# Side-chain swaps in a minibinder against D-aminoacyl-tRNA deacylase

The target is D-aminoacyl-tRNA deacylase: MRAVIQAVSSASVRVNGGEPRSIGPGLVILLGVRDTDTLDIVPKLADKCAGLRIFKDENDKLNLSAKDLGYSALVVSQFTLYGDTKKGYRPSFIKAARAPLAVDAYELFLAEMNRQGLRDVQHGEFGADMQVSLVNEGPCTIVIDTDEWVHHS

The starting binder is: MLTAEQAIAALEKNPDVESVVELKLGNLVIHTKSGKLFVAVRDPGPKPGEYLYKLKSGDASPFDDDKDVLGEAKSEEELAEALKKYLSQ

The predicted pose of the binder on its target:
């Protein structure tokens, strides 16, 4: 799985031009599922995202997590994180998971984020046209690829 | 055959099960107290609302093929016994 995580002062998503789903301070998580992913990695990724120490403490150091601060998360399904750009200008998405795996991993990730004790977990809709607005505070952006976790305990 | 409600109830009877999460497509994710994760893959039965469940490890692909199936269950007893068997290994 891949996650692009941004520390935000605010964010929102509109699904098919509908009503915005919004958060205050917290995380925007762009989530991609690979065709070789298994569901056992999903709880581990959710725990990692909620526990990332990317918010400043009273000494201006990145020592606090969204979980520590009771912050929110906005989760957006983003298969294009598996875009391969090595050949020409048209990205290839052959490594991105399809339904049903992509749907199950996304739904389990939402369920796991809701178990982290955050203030609120908002989300887009899998496979919908979406408009994401955010104010990255820092800026601070972290990229996680769980394929790098082969020997992580 | 099983309803989703009956399958969840059968799985939750096991004292080593922490929770069961029903996913949008009907698969059940089983969190255990050891941290081990299982998936009950839902297959349609002969009637709407009645299902067969294929138990898989959380480190197996739920959708690639049937050879990674730990056990198949058509009843609450079969599903509970399949989970109990693989938790004791």
């Amino acid at each position: 799985m891949r996650a692009v995580i941004q520390a935000v002062s605010s964010a929102s998503v509109r699904v098919n031009g509908g009503e915005p789903r919004s958060i205050g301070p917290g995380l925007v998580i762009l989530l991609g599922v690979r065709d070789t992913d298994t569901l056992d990695i999903v709880p581990k990724l959710a725990d990692k995202c909620a526990g990332l120490r990317i918010f400043k403490d009273e000494n201006d150091k990145l020592n606090l997590s969204a979980k520590d601060l009771g912050y929110s998360a906005l989760v957006v399904s983003q298969f294009t994180l598996y875009g391969d750009t090595k050949k020409g200008y048209r990205p290839s998405f052959i490594k991105a998971a399809r339904a049903p795996l992509a749907v199950d991993a996304y739904e389990l990730f939402l369920a796991e984020m809701n178990r982290q004790g955050l203030r609120d977990v908002q989300h887009g809709e899998f496979g919908a046209d979406m408009q994401v607005s955010l104010v990255n505070e820092g800026p601070c952006t972290i990229v996680i690829d769980t394929d790098e976790w082969v020997h992580h305990s | 055959m099983l309803t989703a409600e009956q399958a969840i109830a059968a799985l939750e009877k096991n004292p080593d099960v922490e929770s069961v999460v029903e996913l949008k497509l009907g698969n059940l994710v089983i969190h255990t107290k050891s941290g081990k994760l299982f998936v009950a893959v839902r297959d349609p039965g002969p009637k709407p609302g009645e299902y067969l469940y294929k138990l898989k490890s959380g480190d197996a692909s739920p959708f690639d093929d049937d050879k990674d199936v730990l056990g198949e269950a058509k009843s609450e007893e079969e599903l509970a016994e399949a989970l109990k068997k693989y938790l004791s290994q």

All structures and binding outcomes here are computed predictions, not laboratory measurements.

## L25→R, A60→K and F63→E

Q: How do L25→R, A60→K and F63→E compare with the starting binder, our first reference?

A: Predicted binding is about the same, so the reference stays. Binder L25 and F63 cover a largely nonpolar target patch, L25 against P100 and V103, and F63 against P100, L101 and D104. Their replacements keep only P100, while K60, like alanine, just grazes target T38. The contacts do not explain why this thinner coverage costs so little.

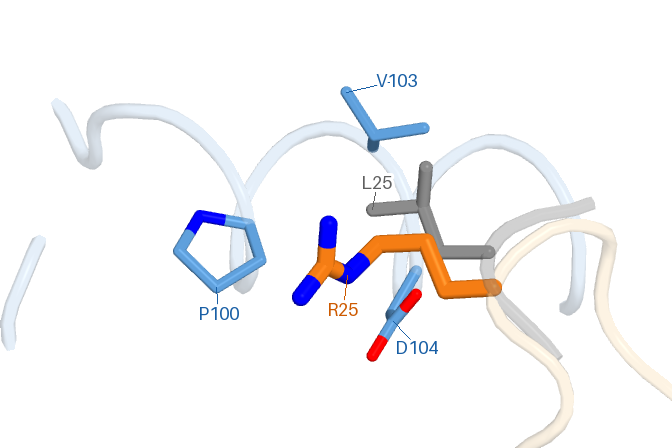
L25→R near target P100, V103 and D104, with the old side chain gray, the new one orange and target residues blue. Only one of the repeated predictions is pictured each time, with dashes for its possible hydrogen bonds; the description keeps to bonds found in a majority of the models.

## H31→F, K56→R and F63→N

Q: What do H31→F, K56→R and F63→N do?

A: They leave predicted binding essentially level and are not kept. On the binder's second strand, F31 trades a hydrogen bond to target E112 for contact with P43, L108 and E112. N63 lets go of the target, and position 56 has no lasting contact either way. Gains at 31 may offset losses at 63.

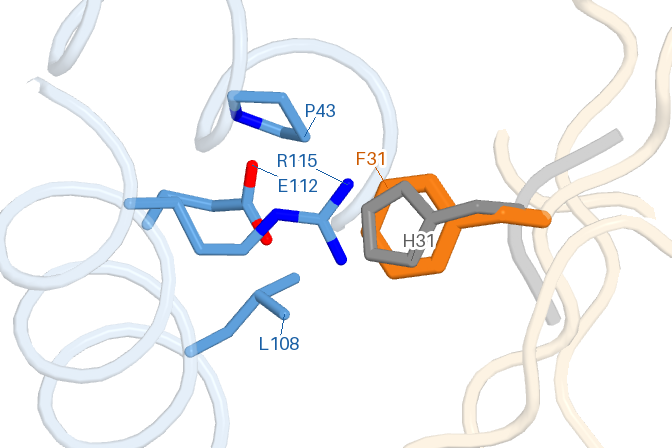
H31→F with target P43, L108, E112 and R115.

## L37→R, V39→I and D59→K

Q: How does a candidate with L37→R, V39→I and D59→K fare?

A: It is a far poorer predicted binder, with no reliable placement on the target. In the reference, third-strand L37 rests against target D40 and P43, and binder V39 against target L39. Lysine at 59 might seem a good match for nearby target D40, but any benefit is hidden. Crowding a charged arginine against P43 is one possible cause.

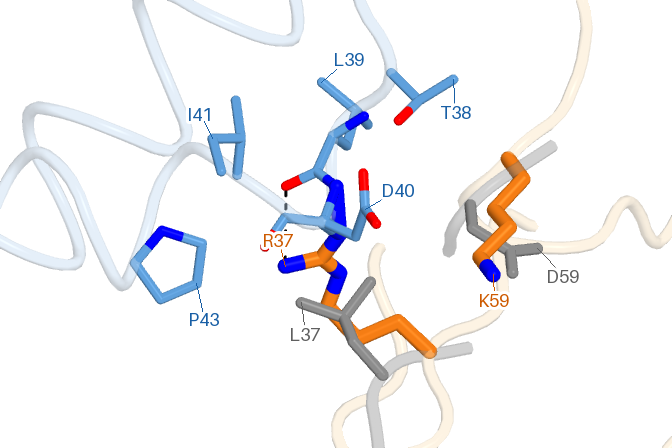
L37→R and D59→K with target T38, L39, D40, I41 and P43.

## L25→V, G58→T and D59→I

Q: What follows from L25→V, G58→T and D59→I?

A: The predicted loss is large, and the model cannot dock the candidate convincingly. Binder G58 normally hydrogen-bonds, backbone to backbone, with target L39 and D40. Threonine and isoleucine branch close to the main chain and could distort this loop, though the shorter V25 may also contribute.

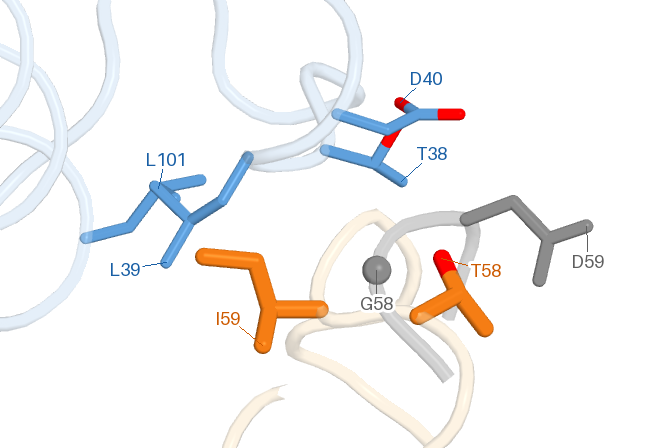
G58→T and D59→I laid onto the reference pose, with target T38, L39, D40 and L101.

## L25→Y, V29→K and H31→D

Q: Where do L25→Y, V29→K and H31→D leave the binder?

A: They are predicted to weaken binding severely, leaving its position uncertain. In the reference pose, K29 would bring a charge against target L108, where valine makes a nonpolar contact, and D31 would face the like charge of target E112. Either could hurt, and the effect of Y25 cannot be separated from theirs.

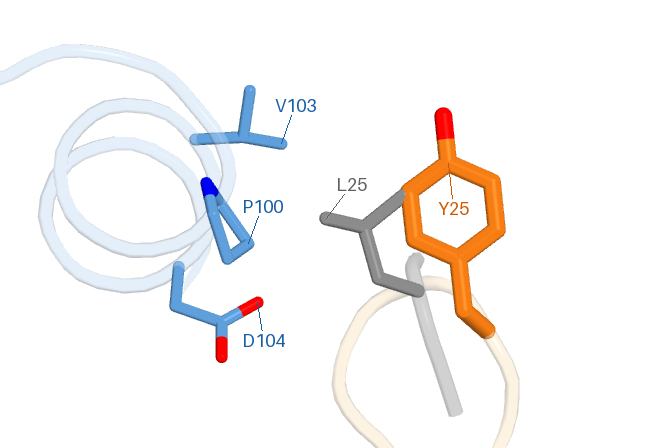
L25→Y laid onto the reference pose, with target P100, V103 and D104.

## H31→N, S61→R and F63→W

Q: What is the effect of H31→N, S61→R and F63→W?

A: The swaps are predicted to strengthen binding, and this candidate becomes the reference. W63 keeps phenylalanine's contacts, reaches target L39 and hydrogen-bonds to D104. R61 lies along target T38 and hydrogen-bonds to the backbone of T36. These loop additions probably outweigh N31's lost hydrogen bond to target E112 and the lost salt bridge between binder E18 and target R115.

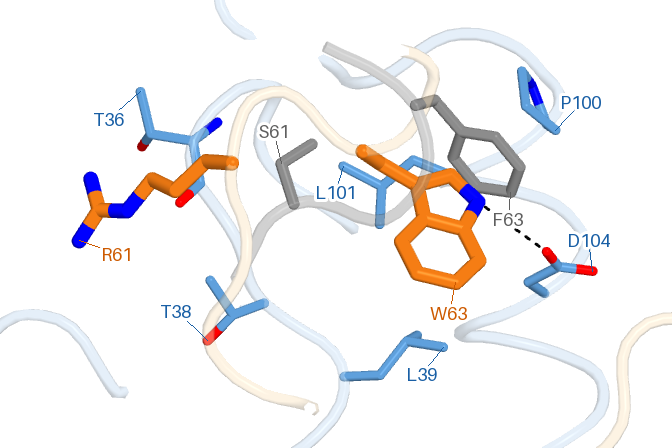
F63→W and S61→R with target T36, T38, L39, P100, L101 and D104.

## N31→D, L37→Y and D59→L

Q: How does the new reference respond to N31→D, L37→Y and D59→L?

A: Predicted binding falls sharply, and no dependable complex emerges. Aspartate at 31 again risks repelling target E112, while tyrosine may be too bulky for L37's place against target L39, D40 and P43. Removing the like charge between binder D59 and target D40 does not rescue the combination.

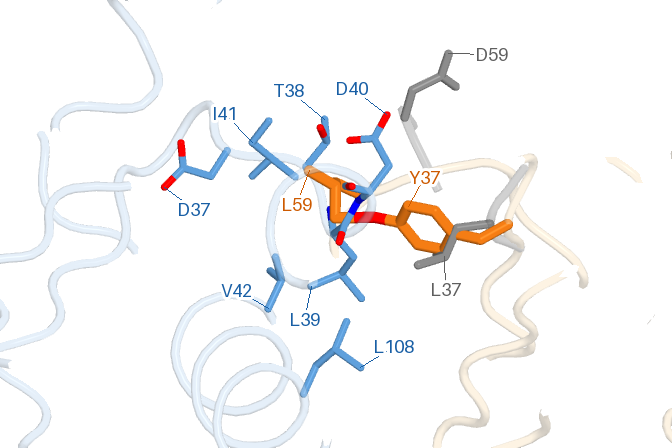
D59→L and L37→Y laid onto the reference pose, with target D37, T38, L39, D40, I41, V42 and L108.

## L25→N, L37→K and W63→E

Q: What happens with L25→N, L37→K and W63→E?

A: This is a much poorer predicted binder, whose pose cannot be trusted. Side chains that cover target P100, V103, L101, L39 and P43 all turn polar together. Glutamate at 63 was tolerated in the first candidate, so the damage may come from the other swaps or from the combined loss of nonpolar surface.

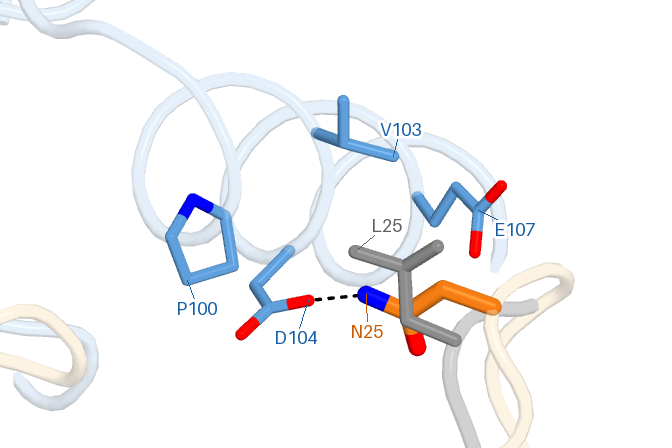
L25→N with target P100, V103, D104 and E107.

## E18→Q, S19→R and A60→E

Q: What comes of E18→Q, S19→R and A60→E?

A: They are predicted to diminish binding and are dropped. On the first strand, R19 gains a salt bridge to target E112 but crowds the positive R115, to which serine had hydrogen-bonded. Q18 drifts from R115, and E60 only brushes target T38. Binder W63 also loses its hydrogen bond to target D104, so the new salt bridge may not cover its costs.

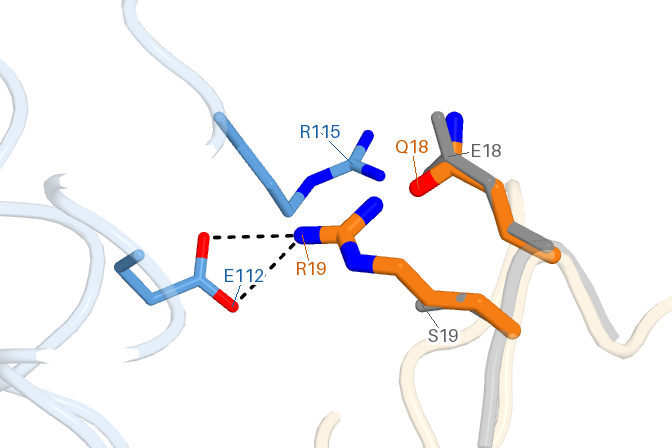
S19→R and E18→Q with target E112 and R115.

## L23→H, A60→G and R61→W

Q: How do L23→H, A60→G and R61→W play out?

A: A steep predicted loss follows, with no credible binding arrangement. Binder L23 normally lies across target D104, E107 and L108, a helix surface that histidine may fit poorly. Tryptophan at 61 is unlikely to reproduce arginine's hydrogen bond to target T36, and G60 could loosen the loop.

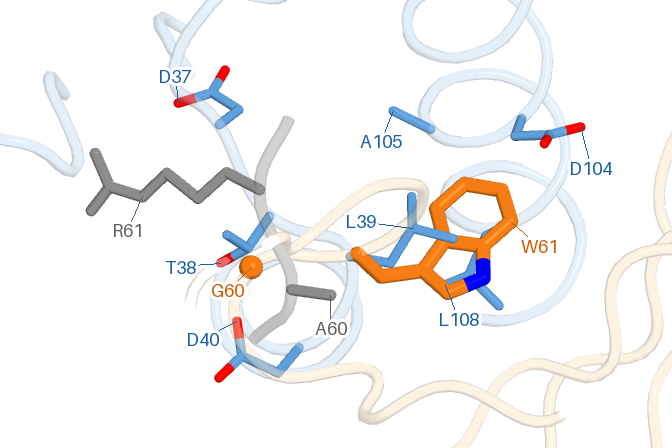
R61→W and A60→G laid onto the reference pose, with target D37, T38, L39, D40, D104, A105 and L108.

## L37→M, G58→A and W63→Y

Q: What do L37→M, G58→A and W63→Y bring?

A: They bring a predicted gain, and all carry forward into the reference. A58 preserves the backbone bonding to target L39 and D40, and both it and binder D59 now nestle against D40. M37 keeps leucine's partners, and Y63 keeps tryptophan's, including the hydrogen bond to target D104. A snugger fit around D40 is plausible, but no swap is tested alone.

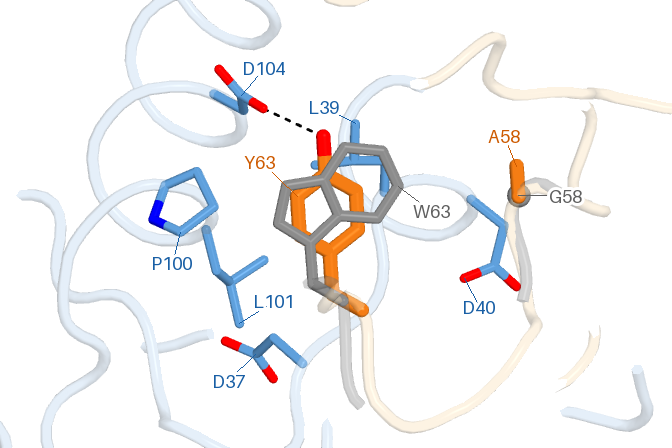
W63→Y and G58→A with target D37, L39, D40, P100, L101 and D104.

## N31→Y and P62→L

Q: How does the pair N31→Y and P62→L perform?

A: It is predicted to boost binding, giving a new reference. Where asparagine hardly reached the target, Y31 sets its ring against P43 and hydrogen-bonds to E112. L62 meets target L39, where proline had no persistent contact. Both appear to fill underused space, although binder S19 loses its hydrogen bond to target R115 and M37 slips off target L39.

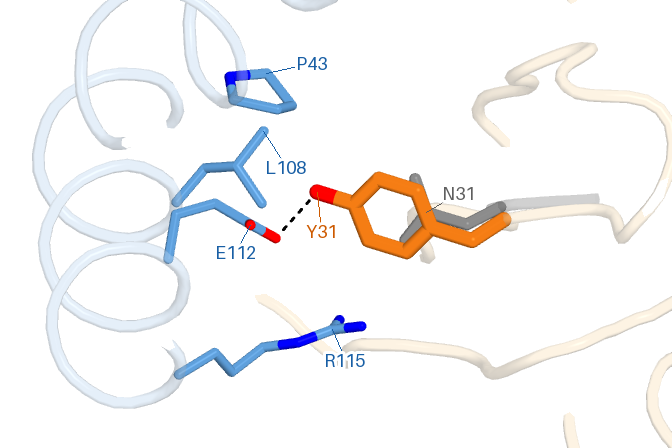
N31→Y with target P43, L108, E112 and R115.

## L25→A and M37→W

Q: What results from L25→A and M37→W?

A: The candidate is a far poorer predicted binder. W37 touches more of the target, adding L39 and L108, but binder Y31 loses target P43 and A58 loses its backbone hydrogen bond to target L39. The large ring seems to displace its neighbors. Meanwhile A25 gives up leucine's hold on target V103 and only skims P100.

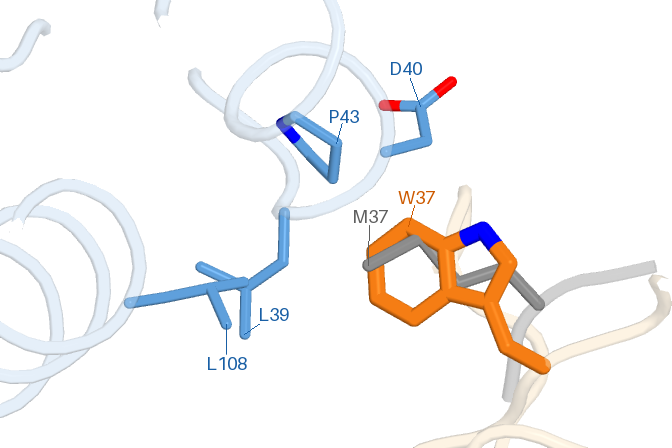
M37→W with target L39, D40, P43 and L108.

## Y31→I, D59→Q and L62→R

Q: Where does a candidate with Y31→I, D59→Q and L62→R stand?

A: Its predicted binding is weaker, so the reference holds. I31 loses both target P43 and the hydrogen bond to E112, and R62 leaves target L39. Q59 does hydrogen-bond to target D40, and binder Y63 to the backbone of target P100, but these gains apparently fall short of the losses.

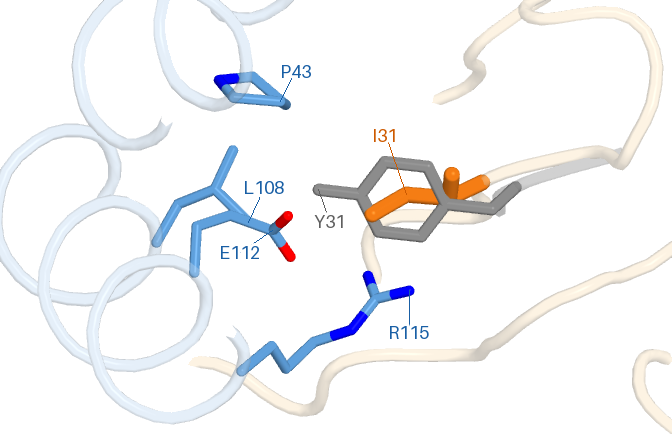
Y31→I with target P43, L108, E112 and R115.

## V21→A, L23→S and L62→F

Q: What do V21→A, L23→S and L62→F mean for the interface?

A: They are predicted to diminish binding greatly, and the model finds no convincing fit. Binder V21 only grazes the target, so the likelier cause is small, polar S23 uncovering target D104, E107 and L108. F62 might also fit poorly beside target L39.

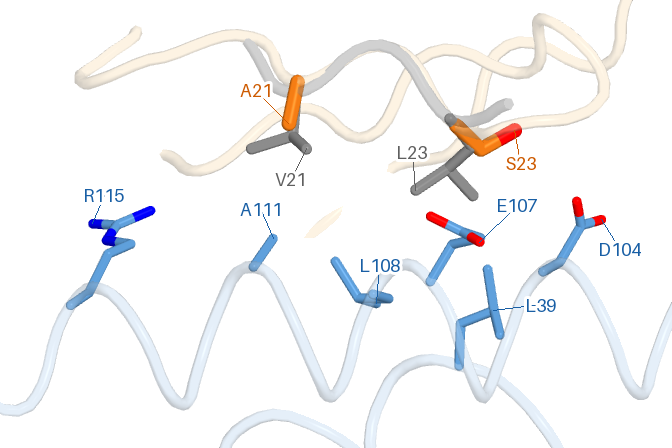
L23→S and V21→A laid onto the reference pose, with target L39, D104, E107, L108, A111 and R115.

## S19→Y and N27→R

Q: How do S19→Y and N27→R turn out?

A: The result is a predicted loss, and neither swap is kept. Y19 hydrogen-bonds to target E112 and R115, and R27 replaces asparagine's hydrogen bond to target D104 with a salt bridge. Binder R61 loses its contact with target T36, but otherwise the contacts look richer and do not explain the decline.

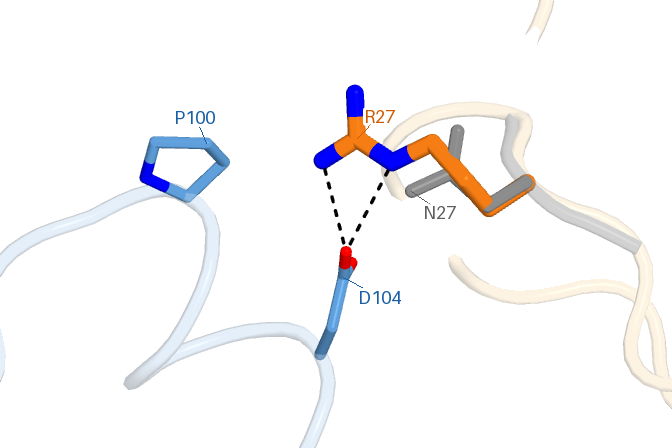
N27→R with target P100 and D104.

## The final design

The best design is the candidate that adds N31→Y and P62→L. It is a far better predicted binder than the start, with a confidently modelled interface, and carries H31→Y, L37→M, G58→A, S61→R, P62→L and F63→Y overall.

Its sequence is: MLTAEQAIAALEKNPDVESVVELKLGNLVIYTKSGKMFVAVRDPGPKPGEYLYKLKSADARLYDDDKDVLGEAKSEEELAEALKKYLSQ

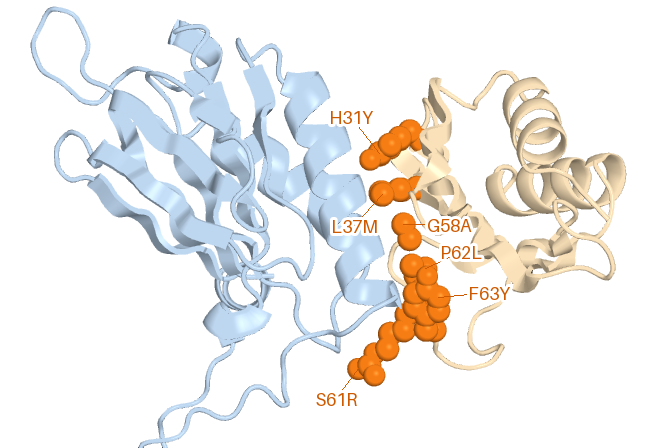
The final complex, with the target pale blue, the binder pale orange and side chains that differ from the start as orange spheres.

## What this target wants

The predictions favor nonpolar coverage of the target's helices, edged with hydrogen bonds to their acidic residues. On the binder's strands and adjoining turn, that means leucine at 23 and valine at 29 against target L108, leucine at 25 over P100 and V103, and asparagine at 27 bonding to D104. Tyrosine at 31 serves both P43 and E112, while 37 suits a medium-sized nonpolar side chain such as methionine beside D40 and P43.

In the binder's loop, they favor a small residue at 58 that preserves backbone bonding to target L39 and D40, arginine at 61 reaching T36, and leucine at 62 against L39. Position 63 does best with an aromatic ring that covers P100 and L101 and can hydrogen-bond to D104. Aspartate at 59 persists despite facing D40.

Since swaps come in groups, the warnings are inferences. The predictions disfavor charged or aromatic residues at 37, polar ones at 23, lysine at 29, aspartate at 31, branching at 58 and large side chains at 19. An added salt bridge does not by itself ensure a predicted gain, and extra contact is best sought where it leaves the loop's backbone bonding intact.